# Tuning a minibinder against a Streptomyces polyketide cyclase/dehydrase

The target is a polyketide cyclase/dehydrase superfamily protein from Streptomyces.

Target sequence: MEGKIVHHVEDTVTVAAPVDTVWNVLHDVRSHDRVFGPIHEVVVLESSASHQLVQLTVEVNTGVVHTWVTRRDIDSEARVIAFRQVRDLAPLVSHMGGEWRAFPLGPDRTQLVLTQDYAAREAVNGLVAEKFTPEETEKVLHGVAQRNAVTELESVKAECESRVAA

Starting binder: RRRRRRRRLRAAFLARRRRRRRRRGRGRDDDDDDFLDEFEDLVEELLERFEDDDEAIEEIFRSLGLSLY

The predicted pose of the binder on its target:
């Protein structure tokens, strides 16, 4: 019996900006190569009122880049963007997705929420990707998810607050 | 050539780790800092274990881009 363990992580930050400012930053994917320091390039493959399909080239560590395709499903009324990597996923995961959510706390304050759902690739002969134990794979993925959530939430916060101060 | 690339990747990771540790000495929550230290120590251990394996190094680094975008 090989059950897939899907992990869920949720992180939040308060942003000193109106909710529409935060939403515009989340939605305007073409600006993300400026908003998020690690993103080198955004190529929009498809775009509609309800979805974006984007190819992202990201510097995952200094001098190392990875390119993948993410689908974003957009609910502008609820202010939710559900994202999921659909092509060229990182080598240690079989699933990677999550949601951005924005909630007004007042006219100049927003609660920004980032969730992640991910799963390690299934071990074969006791090893993930033929090299890593499942235990160390889980530790790496958890650490990466936490580090990246902090960085990404702070990037959106900084951009939004910069726009308000301008 | 491959050995030089691997050394550059490791050096870049260690440099990012040093920058983070210098910043956090300003009243950060110790539990969060300890967790990130453990994570970075594990990544360093894996990079040493696989220092002669280009494919493993690439797989480790590409998985550091587990991304929220």
């Amino acid at each position: 019996m090989e059950g897939k363990i899907v992990h869920h992580v949720e992180d939040t930050v308060t942003v000193a900006a109106p909710v529409d400012t935060v939403w515009n930053v989340l939605h305007d994917v073409r600006s993300h190569d400026r908003v998020f320091g690690p993103i080198h390039e955004v190529v929009v493959l498809e775009s509609s009122a309800s979805h974006q399909l984007v190819q992202l080239t990201v510097e995952v560590n200094t001098g190392v880049v990875h390119t993948w395709v993410t689908r974003r499903d957009i609910d502008s009324e609820a202010r939710v963007i559900a994202f999921r990597q659909v092509r060229d996923l990182a080598p240690l995961v079989s699933h990677m997705g999550g949601e951005w959510r924005a909630f007004p706390l007042g006219p100049d304050r927003t609660q920004l929420v980032l969730t992640q759902d991910y799963a390690a690739r299934e071990a074969v002969n006791g090893l993930v990707a033929e090299k890593f134990t499942p235990e160390e794979t889980e530790k790496v993925l958890h650490g990466v998810a936490q580090r990246n959530a902090v960085t990404e939430l702070e990037s959106v916060k900084a951009e939004c607050e910069s726009r308000v101060a301008a | 050539r491959r050995r030089r690339r691997r050394r550059r990747l490791r050096a870049a990771f260690l440099a990012r780790r040093r920058r983070r540790r210098r910043r956090r000495g300003r009243g950060r929550d110790d539990d969060d800092d300890d967790f990130l230290d453990e994570f970075e120590d594990l990544v360093e251990e894996l990079l040493e274990r696989f220092e002669d394996d280009d494919e493993a190094i690439e797989e480790i680094f590409r998985s550091l881009g587990l991304s929220l975008y």

All structures and binding effects here are computed rather than measured, so they may be mistaken.

## Round 1: L68F

Relative to the starting binder, L68F makes the predicted interaction neither stronger nor weaker. In the binder's C-terminal loop, either side chain lies against target Phe83, Met96 and Leu114. The mutant gains a backbone hydrogen bond to target Trp100, while binder Tyr69 loses one to target Thr70, so the changes may cancel. The starting binder remains the template, meaning the best design so far, on which each round builds.

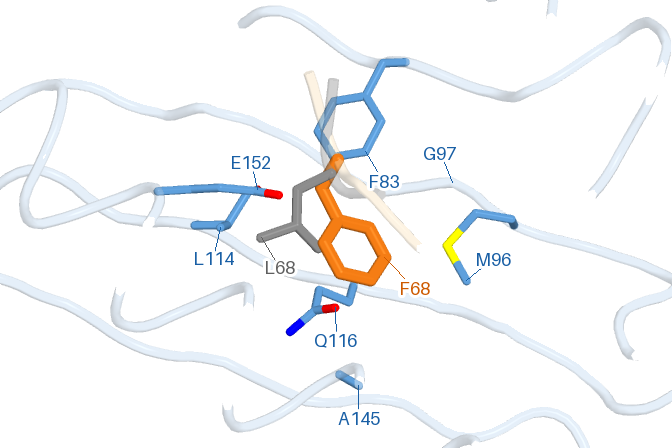
L68F, with the old side chain gray, the new one orange and target residues, including Phe83, Met96 and Leu114, blue. Dashes in these pictures mark polar contacts in a single prediction; a bond that most other predictions lack is treated as absent in the text.

## Round 2: L46N, R49H, G65F

With L46N, R49H and G65F, predicted binding is probably looser than the template's. In the binder's second helix, Leu46 grazes target Glu136 and Val140, and Arg49 forms a salt bridge with that glutamate. Gly65, in its third helix, sits near target Val60 and Asn148.

The mutant cannot be placed reliably. A lost charge pair or crowding by phenylalanine could be responsible, but the effects cannot be separated. The template stays.

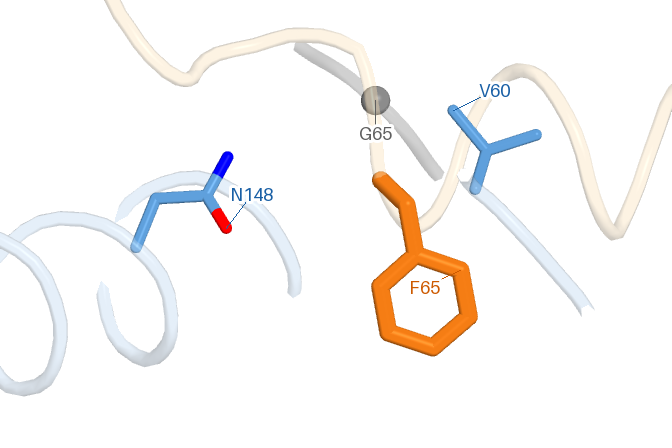
G65F beside target Val60 and Asn148.

## Round 3: S63T

For S63T, the prediction is that binding improves. Ser63, in the binder's third helix, touches target Leu92 and hydrogen-bonds to its backbone. Threonine keeps the packing but loses the bond. Its extra methyl group may suit this largely nonpolar patch, although the contacts alone do not explain the gain. S63T enters the template.

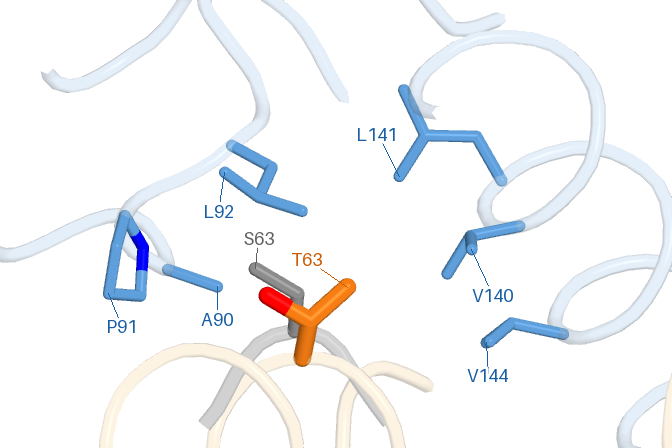
S63T with target Pro91, Leu92, Val140 and Leu141.

## Round 4: V43I

The modeled complex suggests that V43I leaves binding about the same. Val43, in the binder's second helix, makes no lasting contact, whereas the longer isoleucine reaches target Val140. Meanwhile, binder Leu46 loses touch with target Glu136, perhaps offsetting the addition. Valine stays.

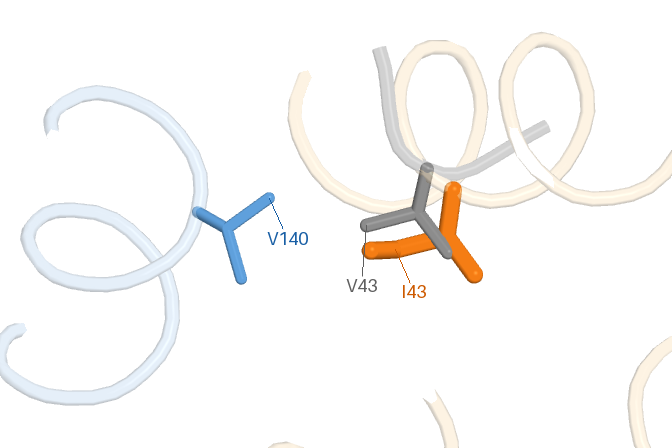
V43I next to target Val140.

## Round 5: R49A

The R49A mutant has diminished predicted binding. Alanine has neither the reach nor the charge to maintain the salt bridge from binder Arg49 to target Glu136. New contacts elsewhere, including binder Tyr69 against target Trp68, do not compensate. Since this mutation comes alone, it is good evidence that the charge pair matters. The template keeps arginine.

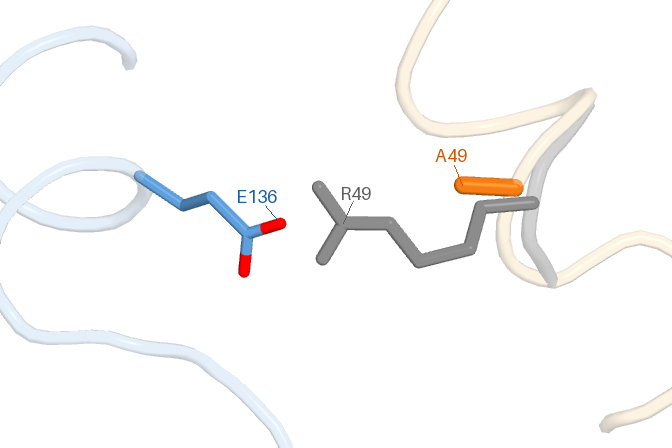
R49A and target Glu136.

## Round 6: F61I

Compared with the template, F61I makes the computed interaction no stronger or weaker. Both side chains reach from the binder's third helix to target Val64, suggesting that this contact needs a nonpolar partner but no aromatic ring. The mutation is not kept.

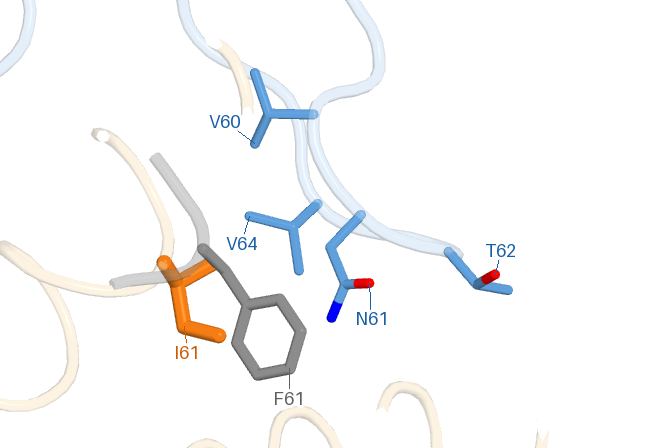
F61I alongside target Val60, Asn61, Thr62 and Val64.

## Round 7: R5K, D53M, Y69H

Together, R5K, D53M and Y69H are expected to make binding far looser. In the template, binder Arg5 in the first helix hydrogen-bonds to the backbone of target Gly63. The binder's loop residue Asp53 pairs with target Lys131, and its terminal Tyr69 makes a backbone hydrogen bond to target Arg72.

No dependable bound structure emerges. Methionine cannot form the salt bridge, and histidine offers less nonpolar surface than tyrosine, but any of the three could contribute. All are discarded.

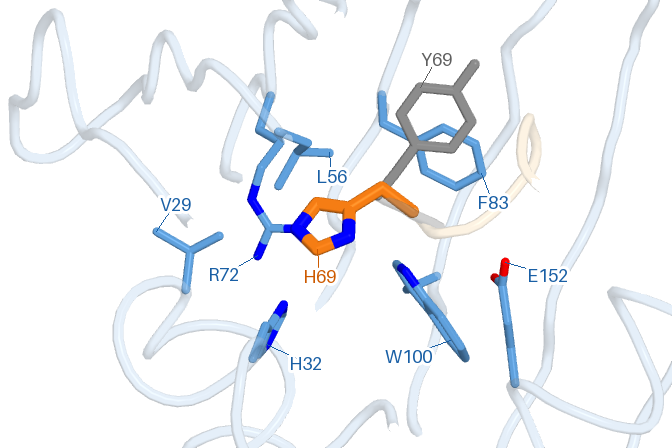
Y69H among target Leu56, Arg72, Phe83 and Trp100.

## Round 8: F35Y, F39L, Y69F

With F35Y, F39L and Y69F, modeled binding holds. On the binder's second helix, Tyr35 keeps contact with target Gln146 but trades His142 and Gly143 for Arg147 and Val150. Binder Leu39 covers target Val140, Gly143 and Val144, as phenylalanine does.

Binder Phe69 rests against target Phe36, Ile39 and Leu56, and its backbone bond moves from target Arg72 to Thr70. These conservative swaps seem tolerated as a set, but the template is unchanged.

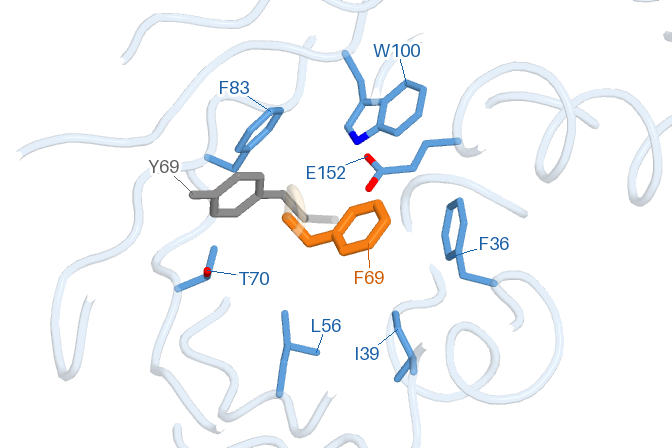
Y69F with target Phe36, Ile39, Leu56 and Thr70.

## Round 9: L46E

Modeling suggests that L46E greatly loosens binding. Binder Leu46 lies against target Glu136, so the mutation would replace nonpolar packing with one negative charge next to another. Repulsion is a likely explanation, though there is no trustworthy mutant complex to inspect. Leucine stays.

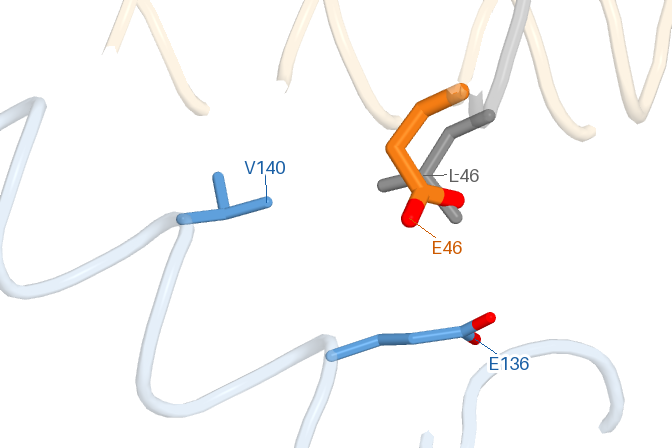
L46E near target Glu136 and Val140.

## Round 10: F50D, S67N, Y69L

The mutant carrying F50D, S67N and Y69L shows sharply diminished predicted binding. Phe50, in the binder's second helix, normally leans on target Lys131 and Phe132. In the binder's tail, Ser67 hydrogen-bonds to target Glu152, and the Tyr69 backbone to target Arg72.

The mutant finds no convincing placement. Replacing an aromatic ring with a small charged group plausibly disrupts the packing, but the tail mutations may share the blame. None is retained.

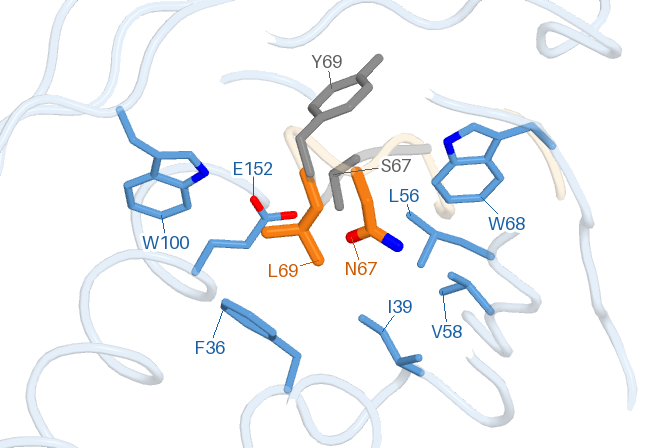
Y69L and S67N with target Phe36, Trp68, Trp100 and Glu152.

## Round 11: L42Y

Relative to the template, L42Y makes the predicted interaction stronger. Leu42, in the binder's second helix, touches target Lys139 and Val140, while tyrosine contacts target Glu136 and Lys139. A ring with a polar tip may better suit these charged side chains and their nonpolar stems. Binder Asp32 also picks up contact with target Val150. L42Y is carried forward.

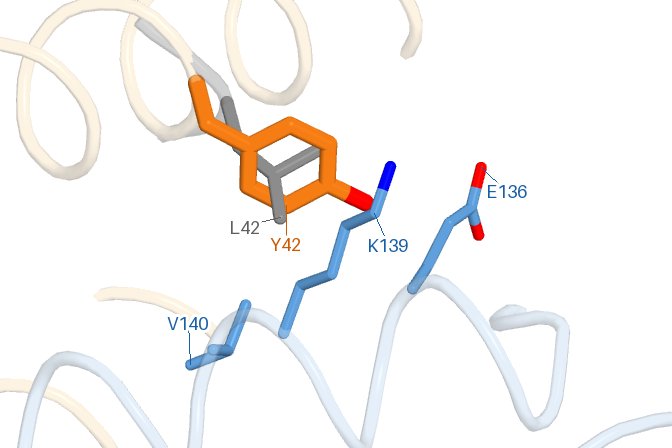
L42Y beside target Glu136, Lys139 and Val140.

## Round 12: L68Y

With L68Y, computed binding is probably indistinguishable from the template's. Binder Leu68 contacts target Phe83, Leu114 and Gln116, whereas tyrosine turns to target Phe36 and Ile39. Both touch target Glu152. This looks like an even exchange of packing sites, and the template stands.

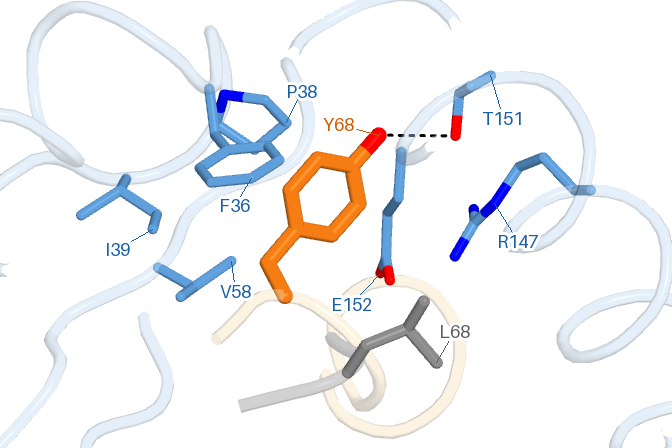
L68Y with target Phe36, Pro38, Ile39 and Glu152.

## Round 13: A12G, L68Y, Y69N

For A12G, L68Y and Y69N together, predicted binding improves. Binder Tyr68 takes over target Phe36 and Ile39 from binder Tyr69 and also reaches target Pro38 and Val58. The new Asn69 hydrogen-bonds to target Thr70 and Gln85, and through its backbone to target Arg72. In the binder's first helix, Ala12 only brushes target Asn61, and glycine makes no stable contact.

Since L68Y alone changes little, the tail mutations may cooperate, one covering the nonpolar patch and the other satisfying polar groups. A contribution from A12G cannot be excluded. All three join the template.

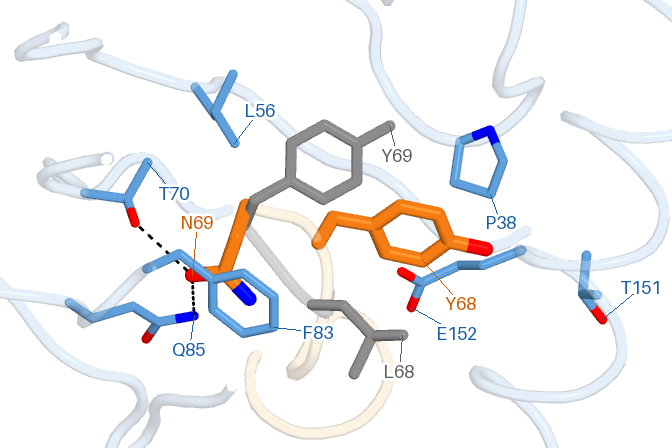
L68Y and Y69N among target Pro38, Thr70, Phe83 and Gln85.

## Round 14: L36I, R49K, L66A

The modeled complex suggests that L36I, R49K and L66A tighten binding. On the binder's second helix, Ile36 preserves contact with target Arg147. Binder Lys49 keeps the salt bridge to target Glu136 but loses arginine's hydrogen bond to the target Lys131 backbone.

In the tail, Ala66 gives up leucine's packing against target Val93 and Met96 and gains a backbone bond to target Gln85. Binder Ser67 now touches target Met96 and bonds to target Asn148 instead of Gln116. A smaller residue may let the tail settle better, though no mutation is isolated. All three are kept.

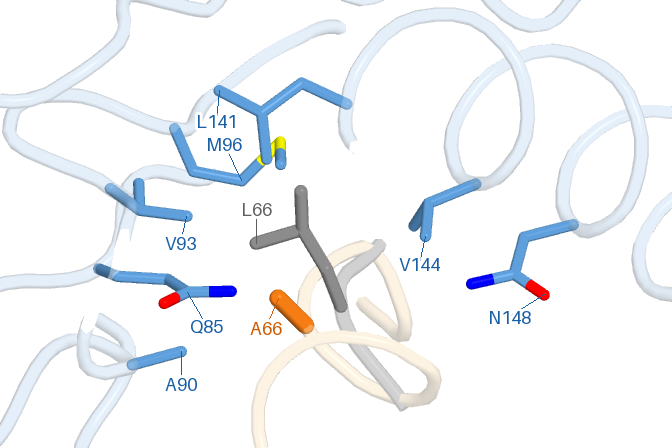
L66A with target Gln85, Val93, Met96 and Asn148.

## Round 15: K49H, A56Q, T63M

In the K49H, A56Q and T63M mutant, expected binding is greatly diminished. With no credible complex, only the template's contacts offer clues. Histidine, mostly uncharged, is a poor replacement for lysine opposite target Glu136. In the binder's third helix, Ala56 sits against target Lys131 and Phe132, and Thr63 against target Leu92, where longer side chains may not fit. The set is dropped.

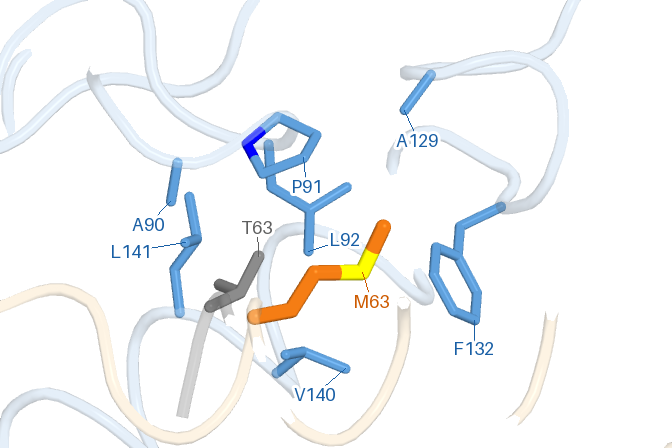
T63M among target Pro91, Leu92, Phe132 and Val140.

## Round 16: F61L

Against the template, F61L neither strengthens nor weakens the predicted interaction. Binder Leu61 touches target Thr62 and Val64 just as phenylalanine does, again suggesting that the ring is optional. The template keeps Phe61.

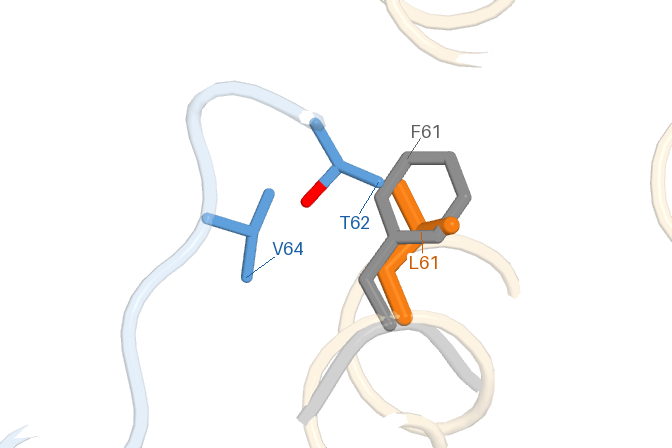
F61L beside target Thr62 and Val64.

## What the predictions favor

The best design is the one from round 14, which carries A12G, L36I, L42Y, R49K, S63T, L66A, L68Y and Y69N. Its predicted binding is far better than the starting binder's, and its interface is modeled with confidence.

Final binder: RRRRRRRRLRAGFLARRRRRRRRRGRGRDDDDDDFIDEFEDYVEELLEKFEDDDEAIEEIFRTLGASYN

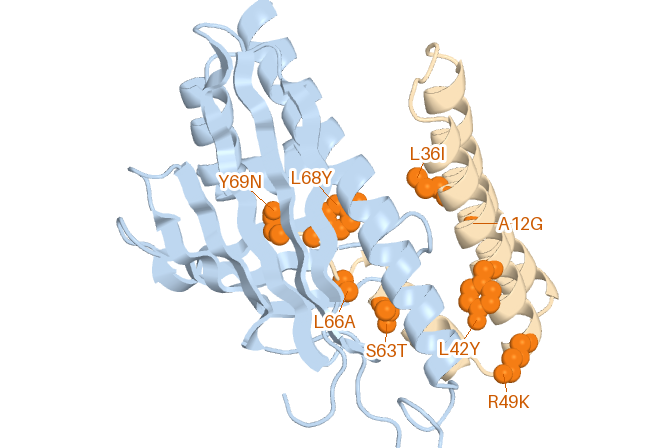
The whole final complex, with the target pale blue, the binder pale orange and side chains that differ from the start as orange spheres.

Along the target helix from Glu136 to Arg147, the predictions favor nonpolar side chains at binder positions 35, 36, 39 and 46, tyrosine at 42, and a positive charge at 49. Around target Lys131 and Phe132, the best design keeps aromatic Phe50, acidic Asp53 and small Ala56, although none is tested alone. Binder position 61 accepts phenylalanine, isoleucine or leucine, while 63 prefers threonine to serine.

In the binder's tail, the favored combination is a small residue at 66, serine at 67, tyrosine at 68 against target Phe36 and Ile39, and asparagine at 69. The hydrogen bonds first seen for Asn69 are not evident in the final complex, so its role is less certain.

The clearest things to avoid are an acid at binder position 46 and loss of the positive charge at 49, both facing target Glu136. On weaker evidence from combined mutations, the predictions also discourage aspartate at 50, removing the acid at 53, and adding bulky side chains at 56, 63 or 65.